# Nanobody design against an Actinomycetes DUF4442 protein

The starting design is a 116-residue nanobody (VHH) that sits across the strands and adjoining loops of a DUF4442 domain-containing protein from Actinomycetes. The target sequence may be just one domain of that protein. All structures and outcomes here are model predictions, untested by experiment.

Starting binder: EVQLQASGGGLVQAGGSLRLSCAASRSLRNFEEVGWYRQAPGKQRELVASIFSDGGKIYPDSVKGRFAISRDNAENTVYLQMNSLKPEDTAVYYCNTLDVSFNDFWGQGTQVTVSS

Target: MAATVPMAATLSIEFLETTAEHAVARLPDRPAYHNHVGGPHAGAMFTLAETASGAVVLAAFADRLSQAVPLAVRAEIGYRKLAMGPVTATARLGRPAADVIAELDRGERPEFPVTVAIRREDGAVTGEMSIVWTLRPNG

In silico complex, binder last:
């Protein structure tokens, strides 16, 4: 049930594609999300990137969600070029999902990175995120 | 560094078809996303199609069902098949790649003109 994330709904984030290897999400251009120059606020861009990363994590590890909780551990975001208008985040797993699952199945608590590019409508990269997730075993 | 060579543009009547090609100077296996953008006179450049390394594809609503992106890793080439062309598809078309470190590379454009 990746579609029911209240913060993503609050920002009207649109999920364009989600697979076990990547996810693409879009933040619409809304005055409520604007910074002081009329582009998306840096926090909204962070939320977009984190949301896209969560989508690919949920998709990649769907068969383990009854057994483990995906949790973000730490993130680093760089803001590159000025963002204006709607922006799109593309997230991908930084390790093969099978390797992460093997570690979890051995009783370990794996960590894995997800990398995200944020692009404006003309294709320019306006930001990038590296975010580390874990799968915390239940109980 | 990668060089991208776009070709296949031209003049076509509305309802016609064109196939654009983008030849890459290095293996396309090194890129996570390859795509086509277009820029009409007086407008901002916009995405037309993307294809991902896992075969996933994205199309905006304005071209969905009419355009198809594909890649040939053996030829290091990405294609855009454009069917049912409309005058509003008139633009310079650019190919673009994004590598795993988020370096983007752009080709020179190829003109597509759709007459009514």
């Amino acid at each position: 049930m990746a579609a029911t994330v209240p913060m993503a709904a609050t920002l009207s984030i649109e999920f364009l594609e989600t697979t076990a290897e990547h996810a693409v999400a879009r933040l619409p251009d809304r005055p409520a999300y604007h910074n002081h120059v009329g582009g998306p606020h840096a926090g909204a861009m962070f939320t977009l990137a984190e949301t896209a990363s969560g989508a690919v994590v949920l998709a990649a590890f769907a068969d383990r969600l009854s057994q483990a909780v995906p949790l973000a551990v730490r993130a680093e975001i760089g803001y590159r070029k000025l963002a204006m208008g709607p922006v799109t985040a593309t997230a991908r797993l930084g390790r093969p999902a099978a390797d992460v699952i093997a570690e979890l199945d051995r009783g370990e608590r794996p960590e894995f990175p997800v990398t995200v590019a944020i692009r404006r409508e003309d294709g320019a990269v306006t930001g990038e995120m590296s975010i580390v997730w874990t799968l915390r075993p239940n109980g | 560094e990668v060089q991208l060579q776009a070709s296949g543009g031209g003049l076509v009547q509305a309802g016609g078809s064109l196939r654009l090609s983008c030849a890459a100077s290095r293996s396309l296996r090194n890129f996570e996303e390859v795509g086509w953008y277009r820029q009409a006179p007086g407008k901002q450049r916009e995405l037309v199609a993307s294809i991902f390394s896992d075969g996933g594809k994205i199309y905006p609503d304005s071209v969905k069902g009419r355009f198809a992106i594909s890649r040939d890793n053996a030829e290091n080439t990405v294609y855009l098949q454009m069917n049912s062309l409309k005058p509003e598809d008139t633009a310079v078309y650019y190919c673009n790649t994004l590598d795993v470190s988020f370096n983007d590379f752009w080709g020179q454009g190829t003109q597509v003109t759709v007459s009514s």

Residues are numbered sequentially along each chain, not by an antibody scheme. In the binder's CDR1, E32 and E33 form salt bridges with target R92 and R119, respectively. In CDR2, F52 rests on target H22 and V24, I58 lies against target E17 and V24, and D54 hydrogen-bonds to target T19 and H22, close to the similarly charged E21.

In CDR3, N96 hydrogen-bonds to target R119, L98 leans on that arginine, and F102 covers target T115, V116, A117 and E128. Framework residues Y37, R45 and W106 meet the target loop at D122 and G123.

Mutations are all in the binder. Each mutant is built on, and compared with, the best design so far, called the incumbent.

## 1. D54N

For D54N, the predicted binding call is much weaker than the incumbent, here the starting design. The amide keeps the hydrogen bond to target H22 and settles against E21, but the bond to T19 disappears. Binder I58 also leaves target E17, and new hydrogen bonds to target R119 and R80 do not compensate. Removing a negative charge beside E21 looks attractive, yet the carboxylate apparently suits this polar site better. D54 stays.

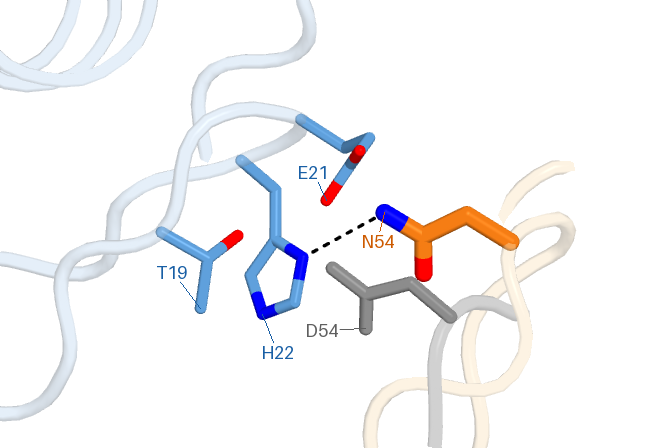
D54N with target T19, E21 and H22, showing the old side chain in gray, the new one in orange and target residues in blue. Each close-up shows one of several predicted models, with close polar atoms joined by dashes; only those that persist from model to model count as bonds in the text.

## 2. I58N

The binder bearing I58N is predicted to underperform the incumbent. Isoleucine lies against target E17 and V24, whereas asparagine only grazes L16 and V24. A polar amide is probably a poor cover for these greasy strand residues. The backbone of binder F102 gains a hydrogen bond to target R80, but I58 is kept.

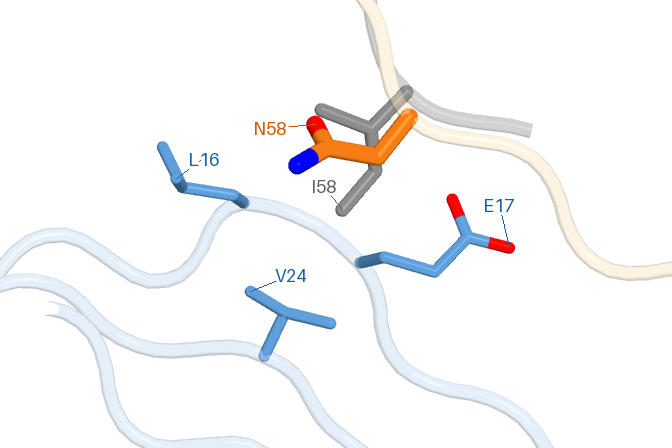
I58N with target L16, E17 and V24.

## 3. G56Y/K57H

Consider G56Y/K57H, which is expected to worsen binding greatly. Both original CDR2 residues just brush target E17, and G56 also skims H22. The mutant has no reliable placement on the target. Replacing glycine with a large ring could crowd the interface or strain the loop, but the two mutations cannot be separated here. Neither is kept.

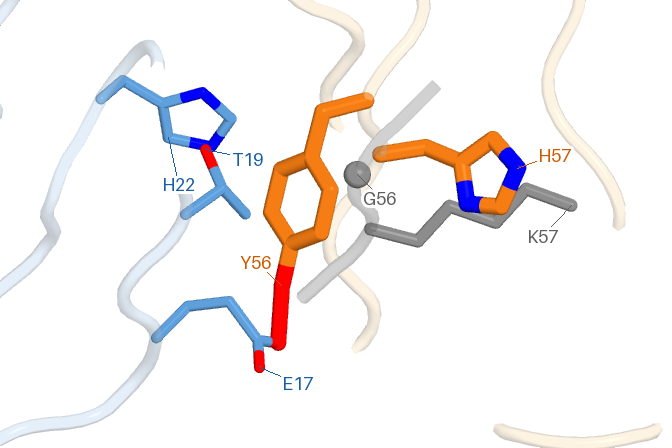
G56Y/K57H with target E17, T19 and H22.

## 4. F102Y

The computed call for F102Y is weaker binding. Tyrosine still covers target T115, V116 and A117 and adds hydrogen bonds to the side chain and backbone of T115, but the contact with E128 goes. Binder Y37 also gains a bond to target R119. The new bonds may not repay the cost of stripping water from a hydroxyl and fitting a longer side chain. The mutation is dropped.

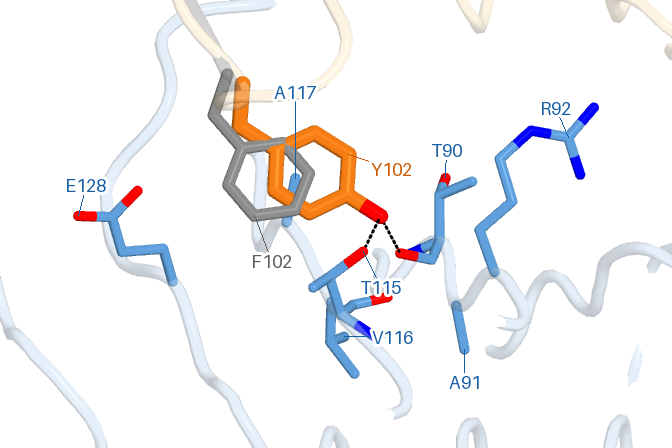
F102Y with target residues including T115, V116, A117 and E128.

## 5. I58L

The binder bearing I58L is predicted to outperform the incumbent. Leucine exchanges the contacts with target E17 and V24 for packing against L16. It branches farther from the backbone than isoleucine, which may make a better hydrophobic fit. Binder S53 gains a hydrogen bond to target R92. The F102 backbone also bonds to target R80, although it does so in the weaker mutants 1 and 2 as well. This mutant becomes the incumbent.

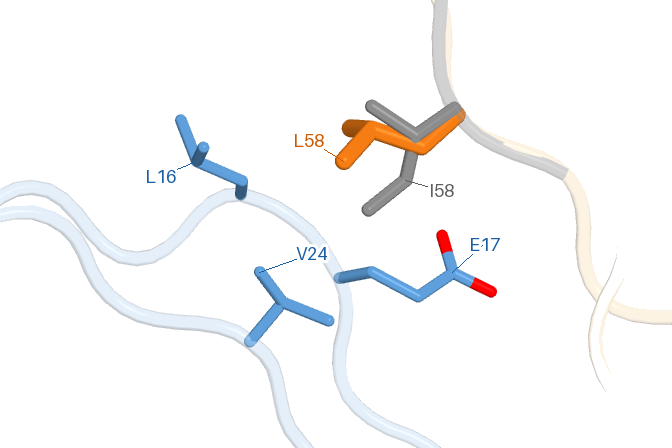
I58L with target L16, E17 and V24.

## 6. E33Y

Consider E33Y, which the model expects to weaken binding sharply. Tyrosine lies against target R119 where glutamate made a salt bridge, and binder S53 loses its bond to target R92. A ring can pack on arginine but cannot balance its charge, which seems to matter here. E33 stays.

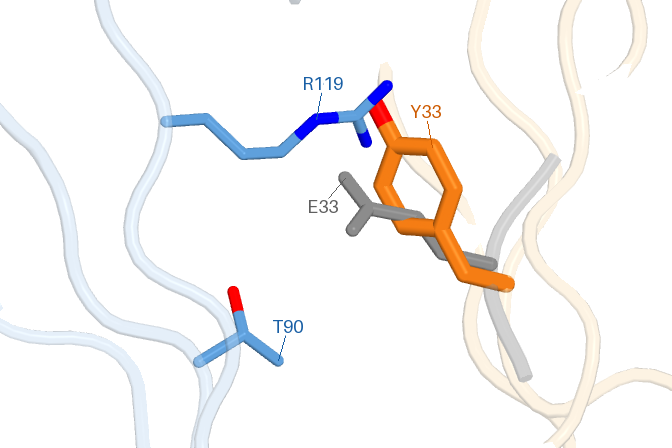
E33Y with target T90 and R119.

## 7. N96P

For N96P, the predicted call is far weaker binding. Asparagine hydrogen-bonds to target R119, while the proline mutant finds no dependable docked position. Proline has no polar side chain to offer the arginine and lacks a backbone NH, so it may also distort the base of CDR3. It is not carried forward.

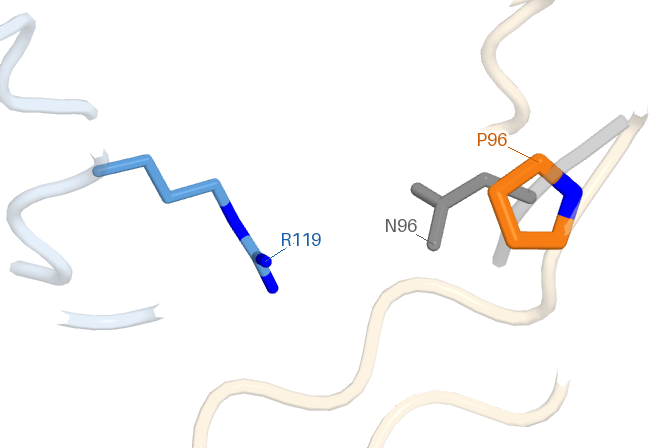
N96P with target R119.

## 8. F52S

The binder bearing F52S is predicted to fall far below the incumbent. In the incumbent, the ring spans target H22, V24 and T90. With serine, the model cannot settle on a binding arrangement. A small polar side chain presumably leaves too much of this surface uncovered, and F52 stays.

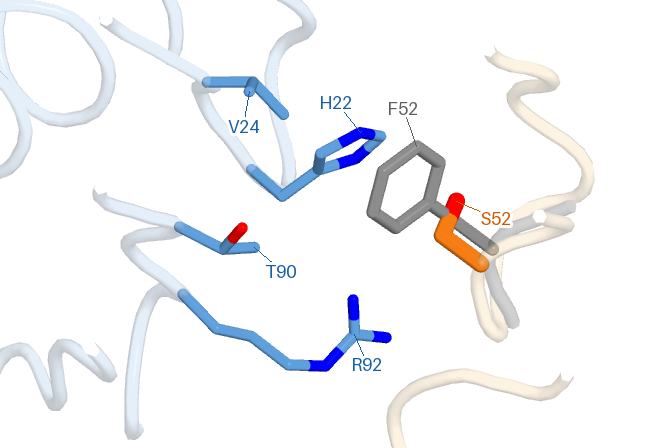
F52S with target H22, V24, T90 and R92.

## 9. D54L

Consider D54L, which is expected to impair binding severely. Aspartate hydrogen-bonds to target T19 and H22 and rests against E21 and H22. The leucine mutant yields no trustworthy complex. Leucine has a similar branching pattern but no side-chain hydrogen bonding, a likely mismatch for these polar neighbours. It is dropped.

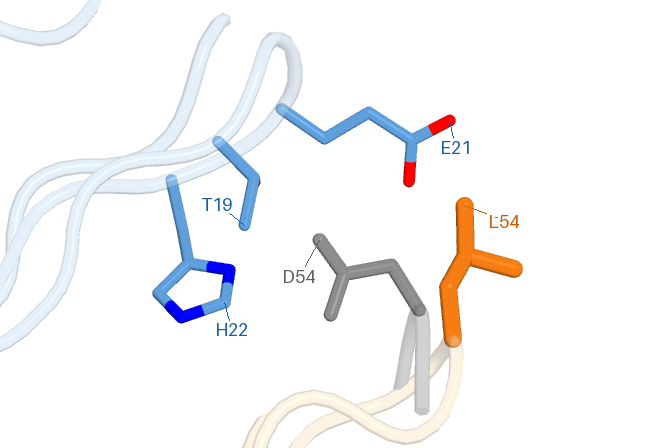
D54L, with the variant laid onto the earlier design's pose, beside target T19, E21 and H22.

## 10. D54G

The computed call for D54G is weaker binding. The aspartate contacts vanish and the interface rearranges. The backbones of binder G54 and G55 bond to target E17, binder S53 switches from target R92 to H22, and binder L47 makes a backbone bond with target E121. Binder R45 and F52 lose their packing on target D122 and T90, respectively.

Glycine's flexibility may permit a partial recovery, which would explain a milder predicted loss than with asparagine or leucine. D54 is retained.

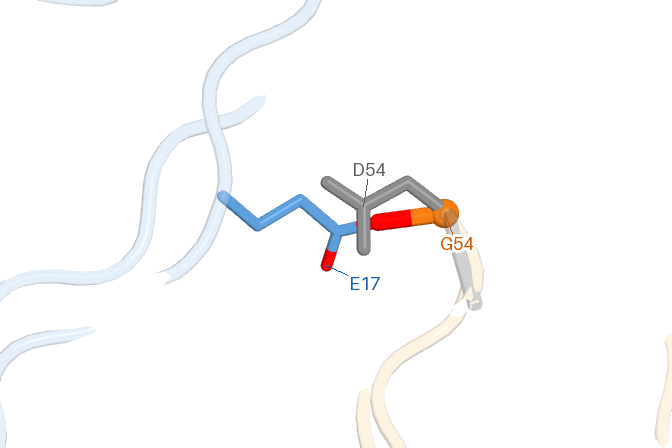
D54G, with the old binder laid onto the new pose, beside target E17.

## 11. K57T

The binder bearing K57T is predicted to perform like the incumbent. Lysine and threonine both make only glancing contact with target E17, so the positive charge appears to contribute little. With no gain, K57 stays.

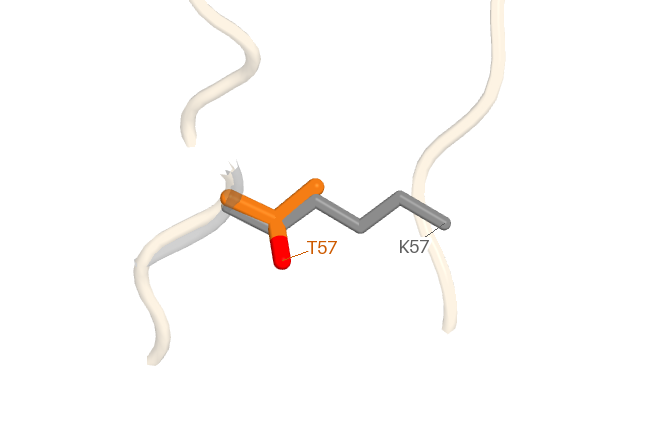
K57T, with no target residue close enough to be drawn.

## 12. F52L

Consider F52L, which is expected to leave binding about the same. Leucine keeps the packing on target H22 and T90 but gives up V24. Set beside serine, this suggests that the position needs hydrophobic bulk, though not necessarily a ring. Binder D54 also loses its bond to target T19 with no evident net cost, so that bond alone may not explain the preference for aspartate. F52 is kept.

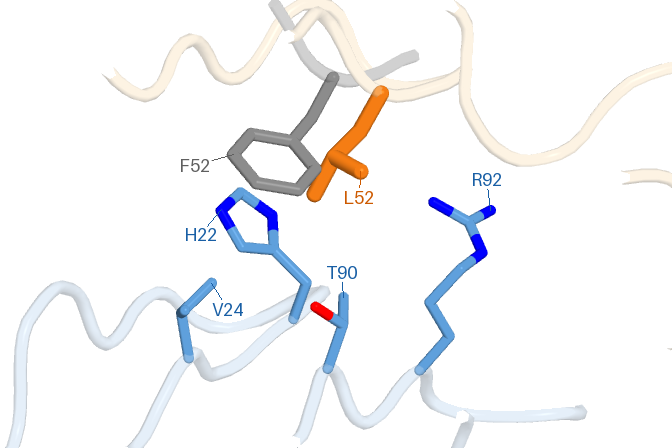
F52L with target H22, V24, T90 and R92.

## 13. E32M/V100F

For E32M/V100F, the predicted call is improved binding. Methionine gives up the salt bridge with target R92 and packs against T90. Phenylalanine reaches R92 from a CDR3 position where valine had no lasting contact, and binder S53 loses its bond to that arginine.

An aromatic ring can lie well against arginine, so packing may more than replace the lost polar contacts. Neither mutation is tested alone, and the credit belongs to the pair. Both enter the new incumbent.

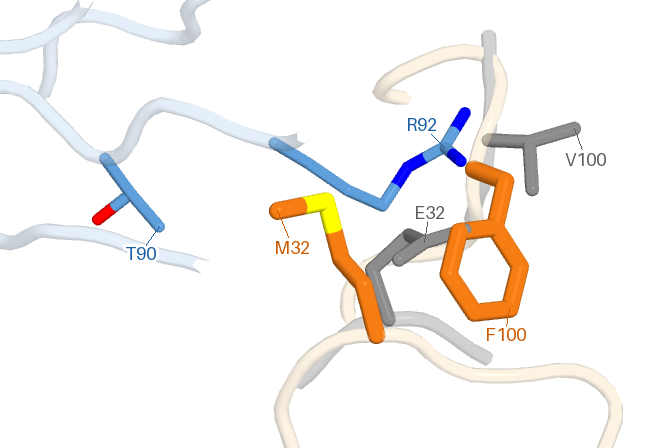
E32M/V100F with target T90 and R92.

## 14. D54K/F100Y

The binder bearing D54K/F100Y is predicted to underperform the incumbent by a wide margin. Lysine might seem a natural partner for target E21, but it holds no stable contact, and the bonds to target T19 and H22 are gone. Y100 still rests on target R92 and adds a backbone hydrogen bond to it. The other results at position 54 make lysine the likelier culprit, though this pair cannot prove it. Both are dropped.

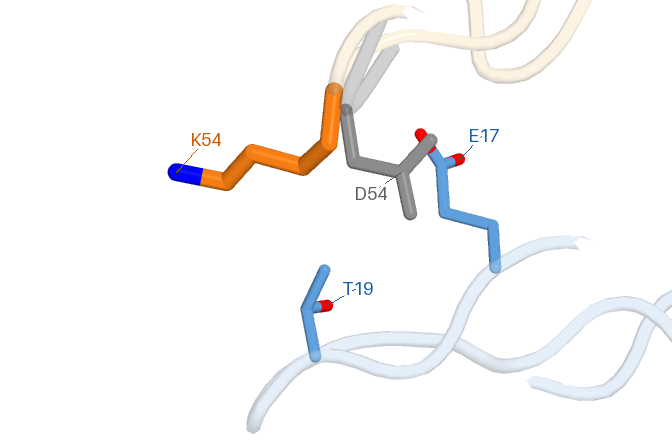
D54K, with the old binder laid onto the new pose, beside target E17 and T19.

## 15. L58T/F100Y

Consider L58T/F100Y, which is expected to reduce binding substantially. The shorter, more polar threonine leaves target L16 and only skims E17 and V24. Y100 stays against target R92, which binder M32 now touches too. The lost hydrophobic contact is a plausible cause, but F100Y appears in both this mutant and the previous one and may share the blame. Neither mutation is kept.

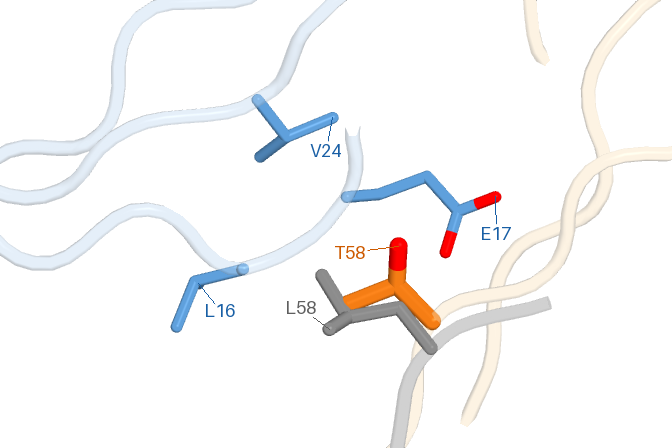
L58T with target L16, E17 and V24.

## 16. L58Q

The computed call for L58Q is much weaker binding. Glutamine hydrogen-bonds to target E17 and lies against V24, but abandons L16. Together with the asparagine and threonine mutants, this suggests that the site favors a nonpolar side chain even when a hydrogen bond is available. L58 stays.

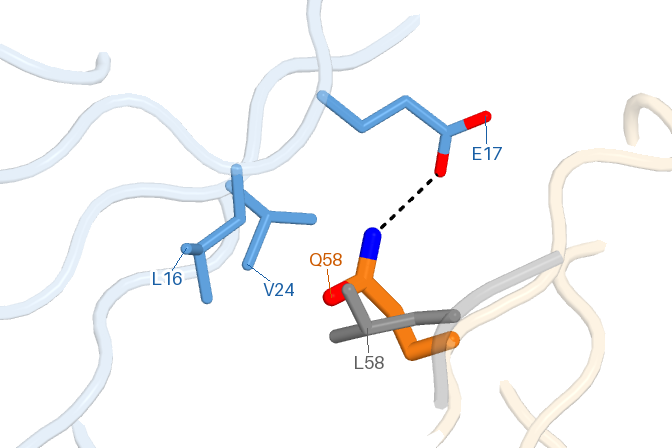
L58Q with target L16, E17 and V24.

## 17. F102I

The binder bearing F102I is predicted to outperform the incumbent. Isoleucine keeps the packing on target T115, A117 and E128 and releases V116, with its backbone hydrogen-bonded to R80. Elsewhere, binder D104 comes against target V125, and binder M32 against target R92. A compact aliphatic group may let CDR3 settle more closely, which also fits the predicted loss with the larger tyrosine. This mutant becomes the incumbent.

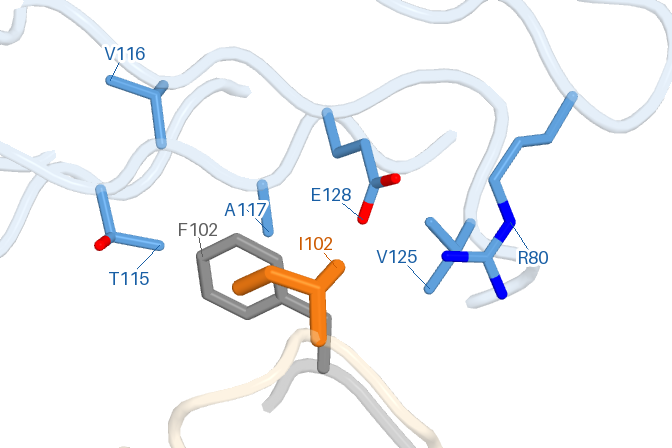
F102I with target R80, T115, V116, A117, V125 and E128.

## 18. N96E

Consider N96E, which is expected to leave binding essentially unchanged. A salt bridge with target R119 replaces the hydrogen bond. Binder E33 already pairs with that arginine, so another carboxylate may add little once the cost of removing its water is paid. N96 is retained.

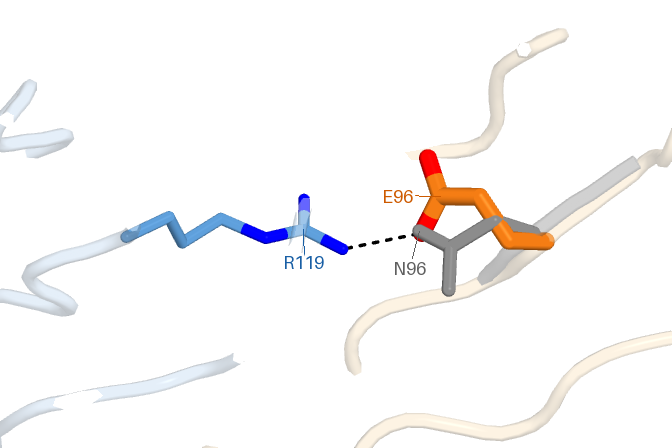
N96E with target R119.

## The final design and what the target wants

The best design is mutant 17, which carries E32M/I58L/V100F/F102I relative to the start. Its predicted binding is far better than that of the starting design, and its interface is modelled with confidence.

Final binder: EVQLQASGGGLVQAGGSLRLSCAASRSLRNFMEVGWYRQAPGKQRELVASIFSDGGKLYPDSVKGRFAISRDNAENTVYLQMNSLKPEDTAVYYCNTLDFSINDFWGQGTQVTVSS

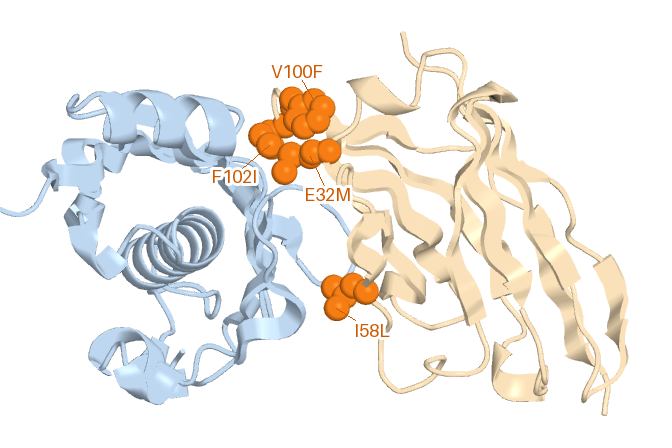
The whole final complex, with the target in pale blue, the binder in pale orange and side chains that differ from the start as orange spheres.

The predictions favor well-fitted hydrophobic side chains over the target's strands. Binder position 58 does best with leucine against target L16, and position 102 with isoleucine over target T115, A117 and E128. Position 52 needs bulk over target H22 and T90, from phenylalanine or leucine. Around target R92, binder M32 and F100 are favored as a pair.

They also favor keeping specific polar contacts. Binder D54 belongs beside target T19 and H22 despite the nearby E21. Target R119 is best served by binder E33, with asparagine or glutamate at 96. Position 57 accepts lysine or threonine. Framework Y37, Q44, R45 and W106 meet the target's E121–G123 loop in the final model, but their importance is not probed by mutation.

The predictions argue against polar residues at binder position 58, serine at 52, proline at 96, tyrosine at 33 or 102, and every replacement tried at 54. G56Y/K57H is disfavored as a pair, and F100Y remains unresolved. On this surface, an added hydrogen bond or salt bridge does not by itself signal better predicted binding.